Mutating a minibinder against a DHH family phosphoesterase

The target is a gammaproteobacterial DHH family phosphoesterase, possibly a single domain of it: MIYVFGHQNPDSDSICSALVTADWLNMLGKFATPFRLGEITPETAFILQQAGVEAPRLLSEDLSGTSVWLVDFTDAEQGPPSLALSNICL

The starting binder has 66 residues: PSEGIARSIVILYLAMQQGSKIAEKIFKAMVHFLTDEQIEEAEKAFKKKGLDVEELKELIKKFRSQ

Structure prediction before any mutation:
């Protein structure tokens, strides 16, 4: 499984990027799931509710040995400590 | 903030062009809640990326009528 997520303290574009990137990977025949690293803003949550789209779930798992796809990231320091042990895909 | 929404509009538009139904659902919902400032910021972002600003305007108008 490919874990797709943006930075901690996500904004609208990082949440949308995780959702659409995971969808794109799945259309390519991969197995990708969108996640978030923090709370969704009320504005973003409202828009997703109105769209009938489930928000990404909170990533609380150990990332050691996992495949990850980073959206809207500048470096691994913006993610959880276990991110350094993961297989980062781009 | 208006800038985050504007970047979201670009992302959703590009994903819609690739056939994403999730992107379409989010875009359709989002256009009902855009402020004039957010639309202006989205148009600026389209121009910077060489995307069709007039198509964006027509999509917003179209989906707001639905």
């Amino acid at each position: 499984m490919i874990y797709v997520f943006g930075h901690q303290n996500p904004d609208s574009d990082s949440i949308c990027s995780a959702l659409v990137t995971a969808d794109w990977l799945n259309m390519l025949g991969k197995f990708a799931t969108p996640f978030r690293l923090g709370e969704i803003t009320p504005e973003t949550a409202f828009i997703l509710q109105q769209a009938g789209v489930e928000a990404p779930r909170l990533l609380s798992e150990d990332l050691s040995g996992t495949s990850v796809w980073l959206v809207d990231f500048t470096d691994a320091e913006q993610g959880p400590p276990s991110l350094a042990l993961s297989n980062i895909c781009l | 903030p208006s800038e985050g929404i504007a970047r979201s509009i670009v992302i959703l538009y590009l994903a819609m062009q690739q056939g994403s139904k999730i992107a379409e659902k989010i875009f359709k919902a989002m256009v009902h809640f855009l402020t004039d400032e957010q639309i202006e910021e989205a148009e600026k972002a389209f121009k910077k990326k060489g995307l069709d600003v007039e198509e964006l305007k027509e999509l917003i108008k179209k989906f707001r009528s639905q």

The target site is mostly helical. It includes an acidic patch (Asp11, Ser12, Asp13), a largely nonpolar stretch (Cys16, Leu19, Val20, Trp24, Met27) interrupted by Asp23, and a segment from Glu43 to Val53. The binder's first two helices supply most contacts. All structures are computed, and every binding change is a model's prediction, not a measurement. Mutations always refer to the binder, and each mutant is compared with the baseline, the best design so far.

Modeling suggests that with Pro1Asp + Arg7Glu + Ala23Val the binder loses much of its affinity. No reliable pose emerges. Binder Arg7 forms salt bridges with target Asp11 and Asp13, so a glutamate there plausibly turns attraction into repulsion, although the other mutations may contribute.

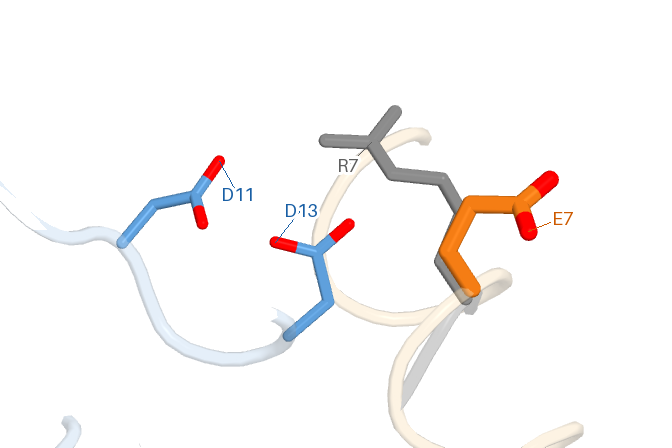
Arg7Glu overlaid on the earlier pose near target Asp11 and Asp13, with the old side chain gray, the new one orange and target residues blue. Here and below, any dashes link polar atoms that lie close in one sampled model; the description keeps to bonds found in a majority of the models.

Should Ser8Tyr + Lys21His + Ala23Phe be made, recognition is predicted to deteriorate sharply. The model cannot settle on a placement. Binder Ser8 hydrogen-bonds to the backbone of target Ser12 and Asp13, a close approach that may leave no room for a ring. The other mutated positions only graze the target.

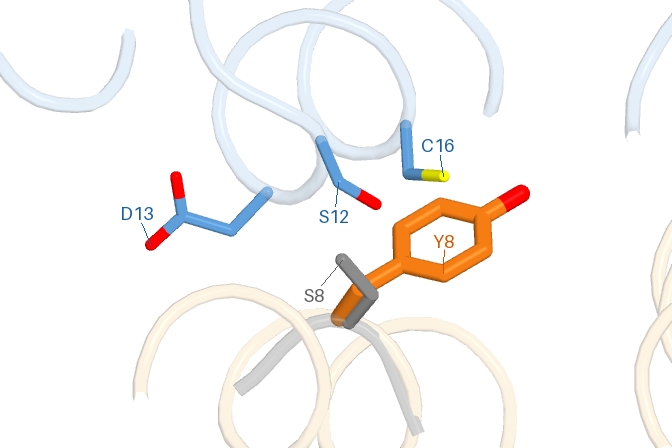
Ser8Tyr overlaid on the earlier pose near target Ser12, Asp13 and Cys16.

For Gly4Ser + Ser20Ile, predicted binding moves upward. Where glycine hardly touched, binder Ser4 rests against target Asp11 and hydrogen-bonds to Ser12 and Asp13. Binder Ile20 trades the serine's hydrogen bond to target Asp23 for packing against Val20, Asp23, Trp24 and Met27, and neighboring binder Ile22 gains contacts too. Both polar pairing and nonpolar burial could help. This mutant becomes the baseline.

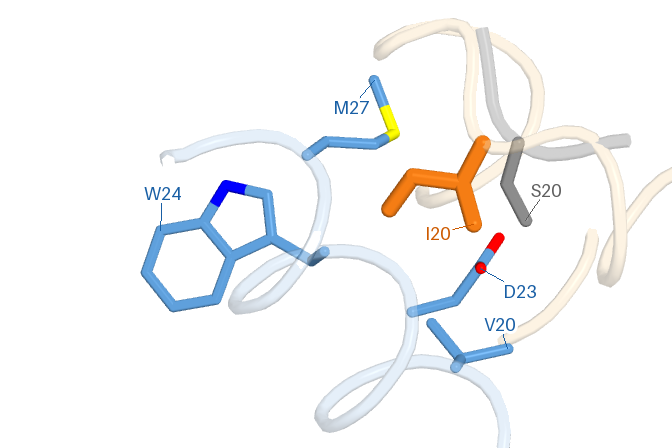
Ser20Ile with target Val20, Asp23, Trp24 and Met27.

The modeled interaction of Ser4Asp + Ala15Asp loses strength against the baseline. Binder Asp4 keeps the backbone hydrogen bonds but brings negative charge close to target Asp11 and Asp13, while binder Asp15 sets a carboxylate against nonpolar target Val20. Either mismatch could explain the loss.

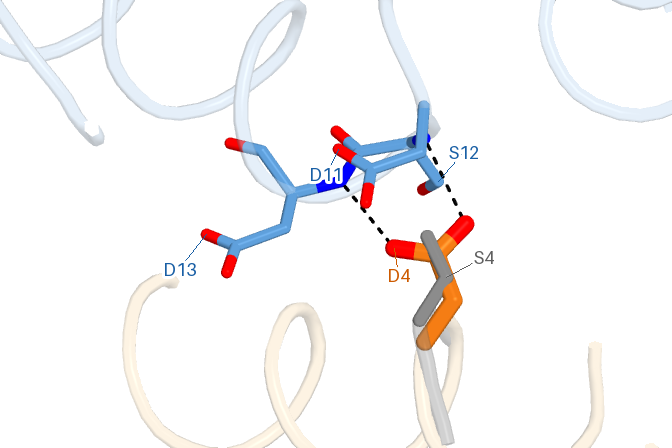
Ser4Asp with target Asp11, Ser12 and Asp13.

Once Ile5Arg + Ser8Gln is introduced, the predicted interaction weakens greatly. Binder Arg5 adds a salt bridge to the target Glu43 that isoleucine lay against. However, binder positions 4 and 8 both lose their hydrogen bonds to the target backbone. The longer side chains may push the first helix off its seat.

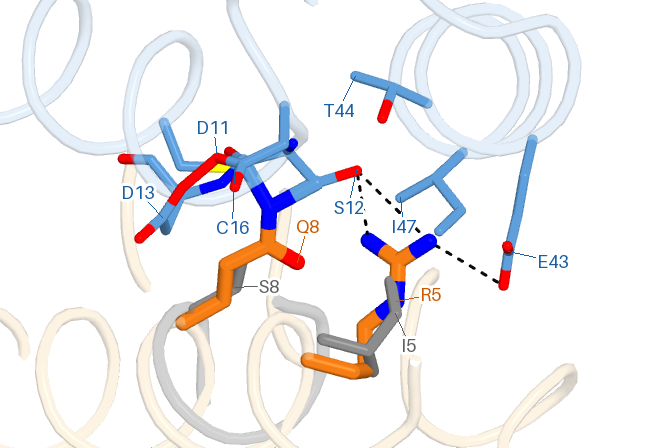
Ile5Arg + Ser8Gln with target residues including Ser12, Asp13 and Glu43.

With Ile11Tyr + Ile26Tyr + Phe33Tyr, modeling points to a large loss of affinity. The pose becomes uncertain. Binder Ile11 had packed against target Asp13 and Ser17, Ile26 against target Leu48 and Val53, and Phe33 against target Phe46 and Gln50. Added bulk or buried hydroxyls could disturb any of these fits.

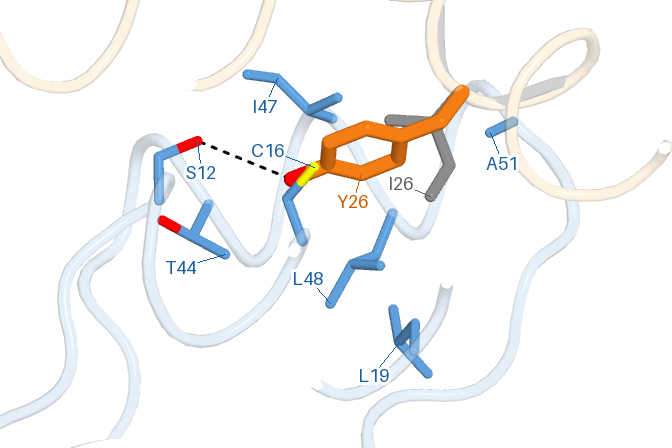
Ile26Tyr with target residues including Leu19, Ile47 and Leu48.

If Leu12Ile + Ile20Leu + Ile22Val is made, recognition is expected to continue about unaltered. Binder Ile12 loosens its contact with target Cys16, Leu20 still covers target Trp24 and Met27, and Val22 still reaches target Leu19 and Asp23. Binder Glu3 gains hydrogen bonds as Ser4 loses some. Similar aliphatic side chains seem tolerated, and the baseline stays.

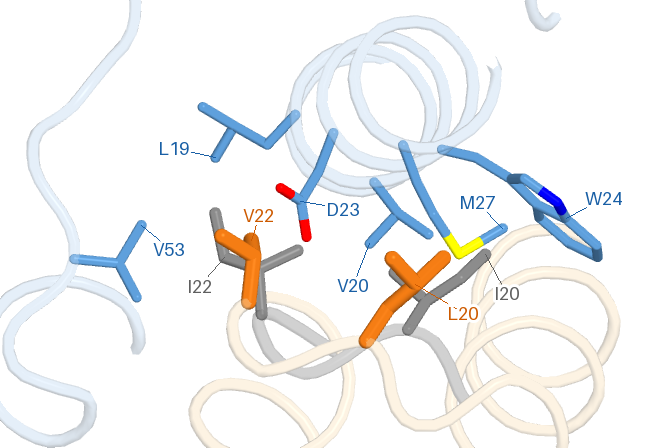
Ile20Leu + Ile22Val with target Leu19, Val20, Asp23, Trp24, Met27 and Val53.

For Ala15Val + Ile20Gly + Ala23Lys, the predicted direction is steeply downward. No dependable complex results. Glycine removes the side chain that covered target Val20, Trp24 and Met27, a likely cost. A branched valine or a charged lysine beside target Val20 may also fit poorly.

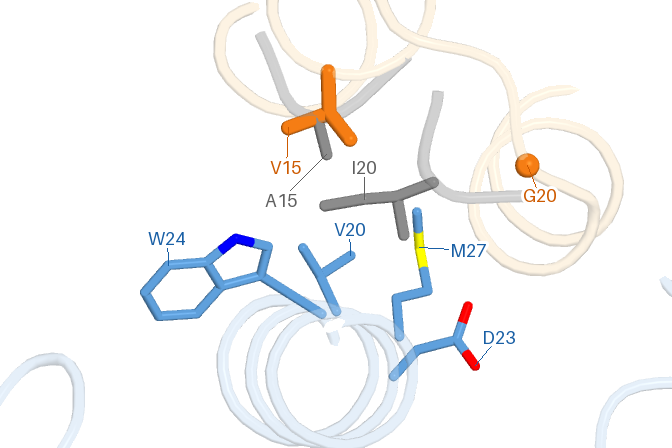
Ala15Val + Ile20Gly overlaid on the earlier pose near target Val20, Asp23, Trp24 and Met27.

The Ser4Ile + Ile22Thr + Ser65Lys mutant is computed to bind far more weakly than the baseline. Binder Ile4 loses the serine's hydrogen bonds to target Ser12 and Asp13. Binder Thr22 hydrogen-bonds to target Asp23 but gives up packing on Leu19 and Val20. Position 65 makes no lasting contact, so the polarity swaps at 4 and 22 are the likelier causes.

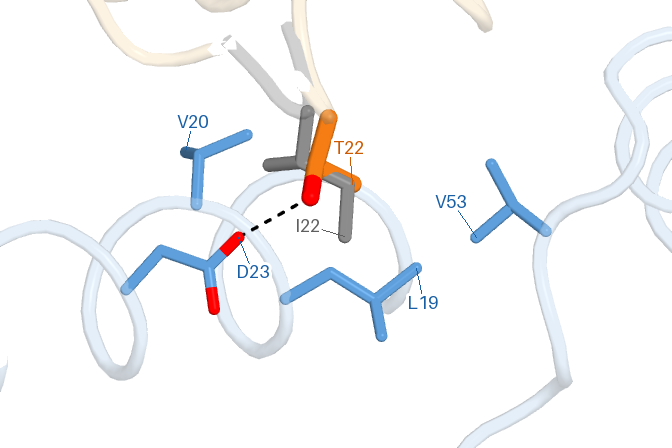
Ile22Thr with target Leu19, Val20, Asp23 and Val53.

After Ile22Tyr + Phe33Ala, the modeled interaction weakens severely. The binder has no convincing placement. Tyrosine may be too large for the space among target Leu19, Val20, Asp23 and Val53, while alanine removes the ring that lay against target Phe46 and Gln50.

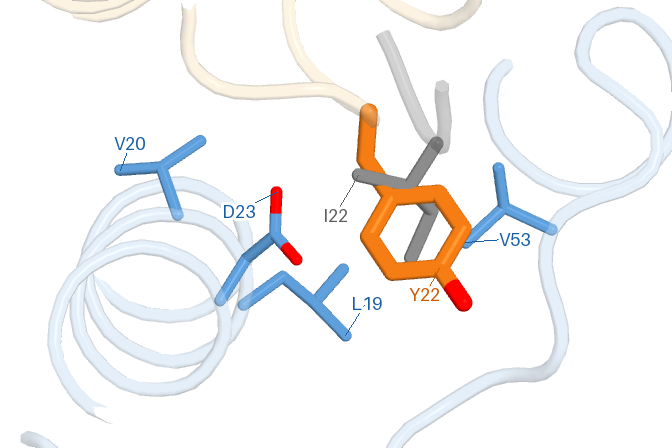
Ile22Tyr with target Leu19, Val20, Asp23 and Val53.

Modeling suggests that Ile11Val + Leu12Glu costs the binder affinity. Binder Val11 only skims target Asp13 and Ser17, and Glu12 loses leucine's packing on target Cys16. Binder Ser8 also loses its hydrogen bonds to target Ser12. A charge beside target Cys16 and Val20 is probably unfavorable.

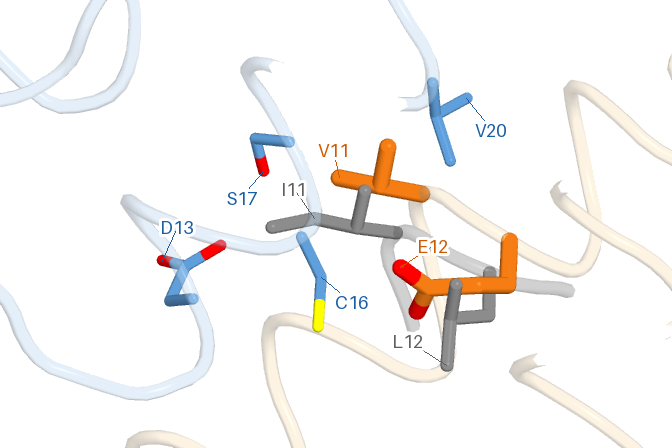
Ile11Val + Leu12Glu with target Asp13, Cys16, Ser17 and Val20.

Should Leu12Tyr + Ala15Val + Phe33Thr be made, predicted recognition deteriorates drastically. No trustworthy pose is found. The mutations enlarge the side chains facing target Cys16 and Val20 and shrink the one facing target Phe46. Crowding and lost packing are both plausible, and cannot be separated here.

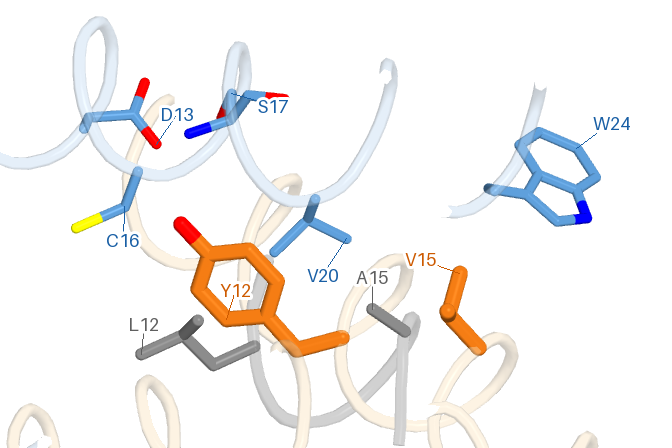
Leu12Tyr + Ala15Val with target Asp13, Cys16, Ser17, Val20 and Trp24.

For Pro1Ser + Ile11Val + Gln18Lys, computed binding goes up. Binder Ser1 brushes target Glu43, Val11 lightly touches target Cys16, Ser17 and Val20, and Lys18 grazes target Met27 as glutamine did. Binder Ser8 gains packing on target Asp13, but hydrogen bonds are lost elsewhere, so the contacts do not clearly explain the gain. Since Ile11Val is present, Leu12Glu looks responsible for their earlier joint loss. This mutant becomes the baseline.

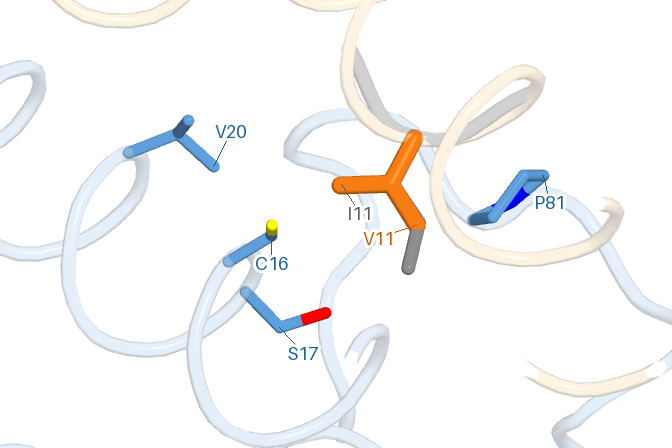
Ile11Val, with the old binder overlaid on the new pose, near target Cys16, Ser17, Val20 and Pro81.

The Ser8Ala + Met30Ile mutant roughly keeps the baseline's predicted strength. Binder Ala8 gives up serine's hydrogen bonds but nestles against target Ser12 and Cys16, and Ile30 takes over methionine's contact with target Ile47. Given the tyrosine and glutamine mutants, small size at position 8 seems to matter more than the hydroxyl. Neither mutation is kept.

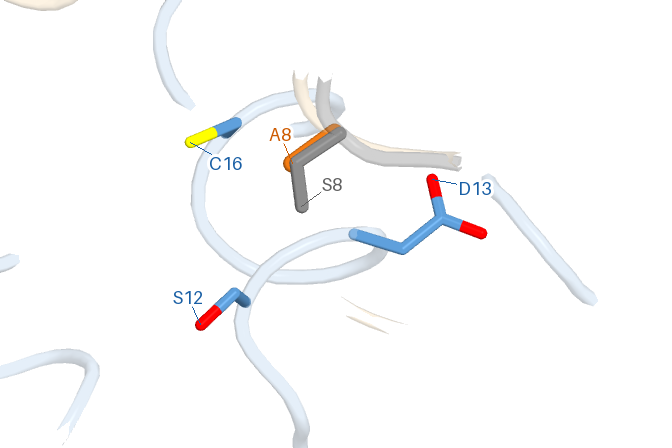
Ser8Ala with target Ser12, Asp13 and Cys16.

Once Lys18Glu + Ala29Gln + Gln38Phe is introduced, the modeled interaction weakens greatly. The pose is unresolved. Glutamine may crowd target Gln50 and Ala51, where alanine fitted, and glutamate adds negative charge toward an acidic site. Phenylalanine cannot keep the hydrogen bond to target Glu43, though the previous mutant lost that bond without evident harm.

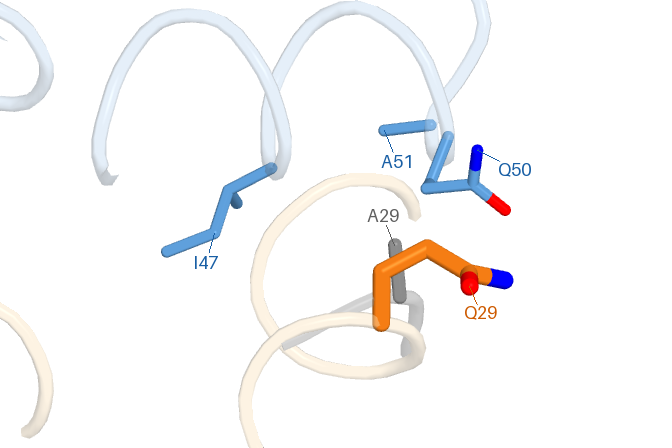
Ala29Gln with target Ile47, Gln50 and Ala51.

With Ala15Met + Lys25Arg + Ile26Leu, modeling suggests the binder retains about the same affinity. Binder Met15 reaches past target Val20 to Trp24, Arg25 trades packing on target Val53 for backbone hydrogen bonds to Ala51 and Gly52, and Leu26 shifts from target Leu48 toward Ala51. Packing lost at binder Ser8 and Ile22 may offset these additions. Position 15 can evidently hold a long, flexible side chain. The baseline stays.

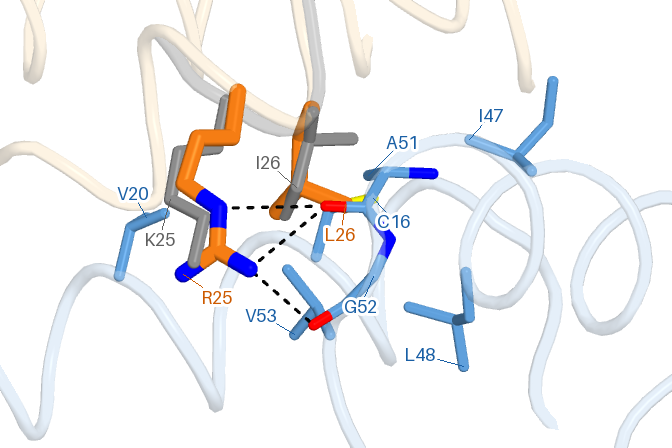
Lys25Arg + Ile26Leu with target residues including Leu48, Ala51, Gly52 and Val53.

The best design carries Pro1Ser + Gly4Ser + Ile11Val + Gln18Lys + Ser20Ile. Its interface is confidently modeled, and it is predicted to bind far better than the start: SSESIARSIVVLYLAMQKGIKIAEKIFKAMVHFLTDEQIEEAEKAFKKKGLDVEELKELIKKFRSQ

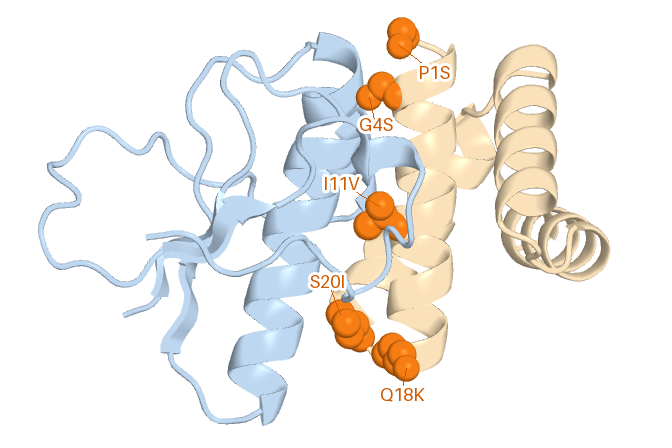
The final complex, with the target pale blue, the binder pale orange and side chains that differ from the start as orange spheres.

Because mutations came in groups, preferences at single positions are inferences. At the target's acidic patch, the predictions favor a binder with serine at 4, arginine at 7 and a small serine or alanine at 8. Along target Cys16 to Met27, they favor aliphatic binder side chains: leucine or isoleucine at 12 and 20, isoleucine or valine at 22, and alanine or methionine at 15. Against target Glu43 to Val53, they favor keeping binder Ile5, Ala29 and Phe33, with isoleucine or leucine at 26 and methionine or isoleucine at 30.

The predictions argue against negative charge facing target Asp11 and Asp13 or the nonpolar stretch, bulk at binder position 8, valine at 15, tyrosine in place of aliphatic interface residues, and stripping away the side chains at 20 or 33. A new salt bridge or hydrogen bond does not appear to make up for a disturbed fit.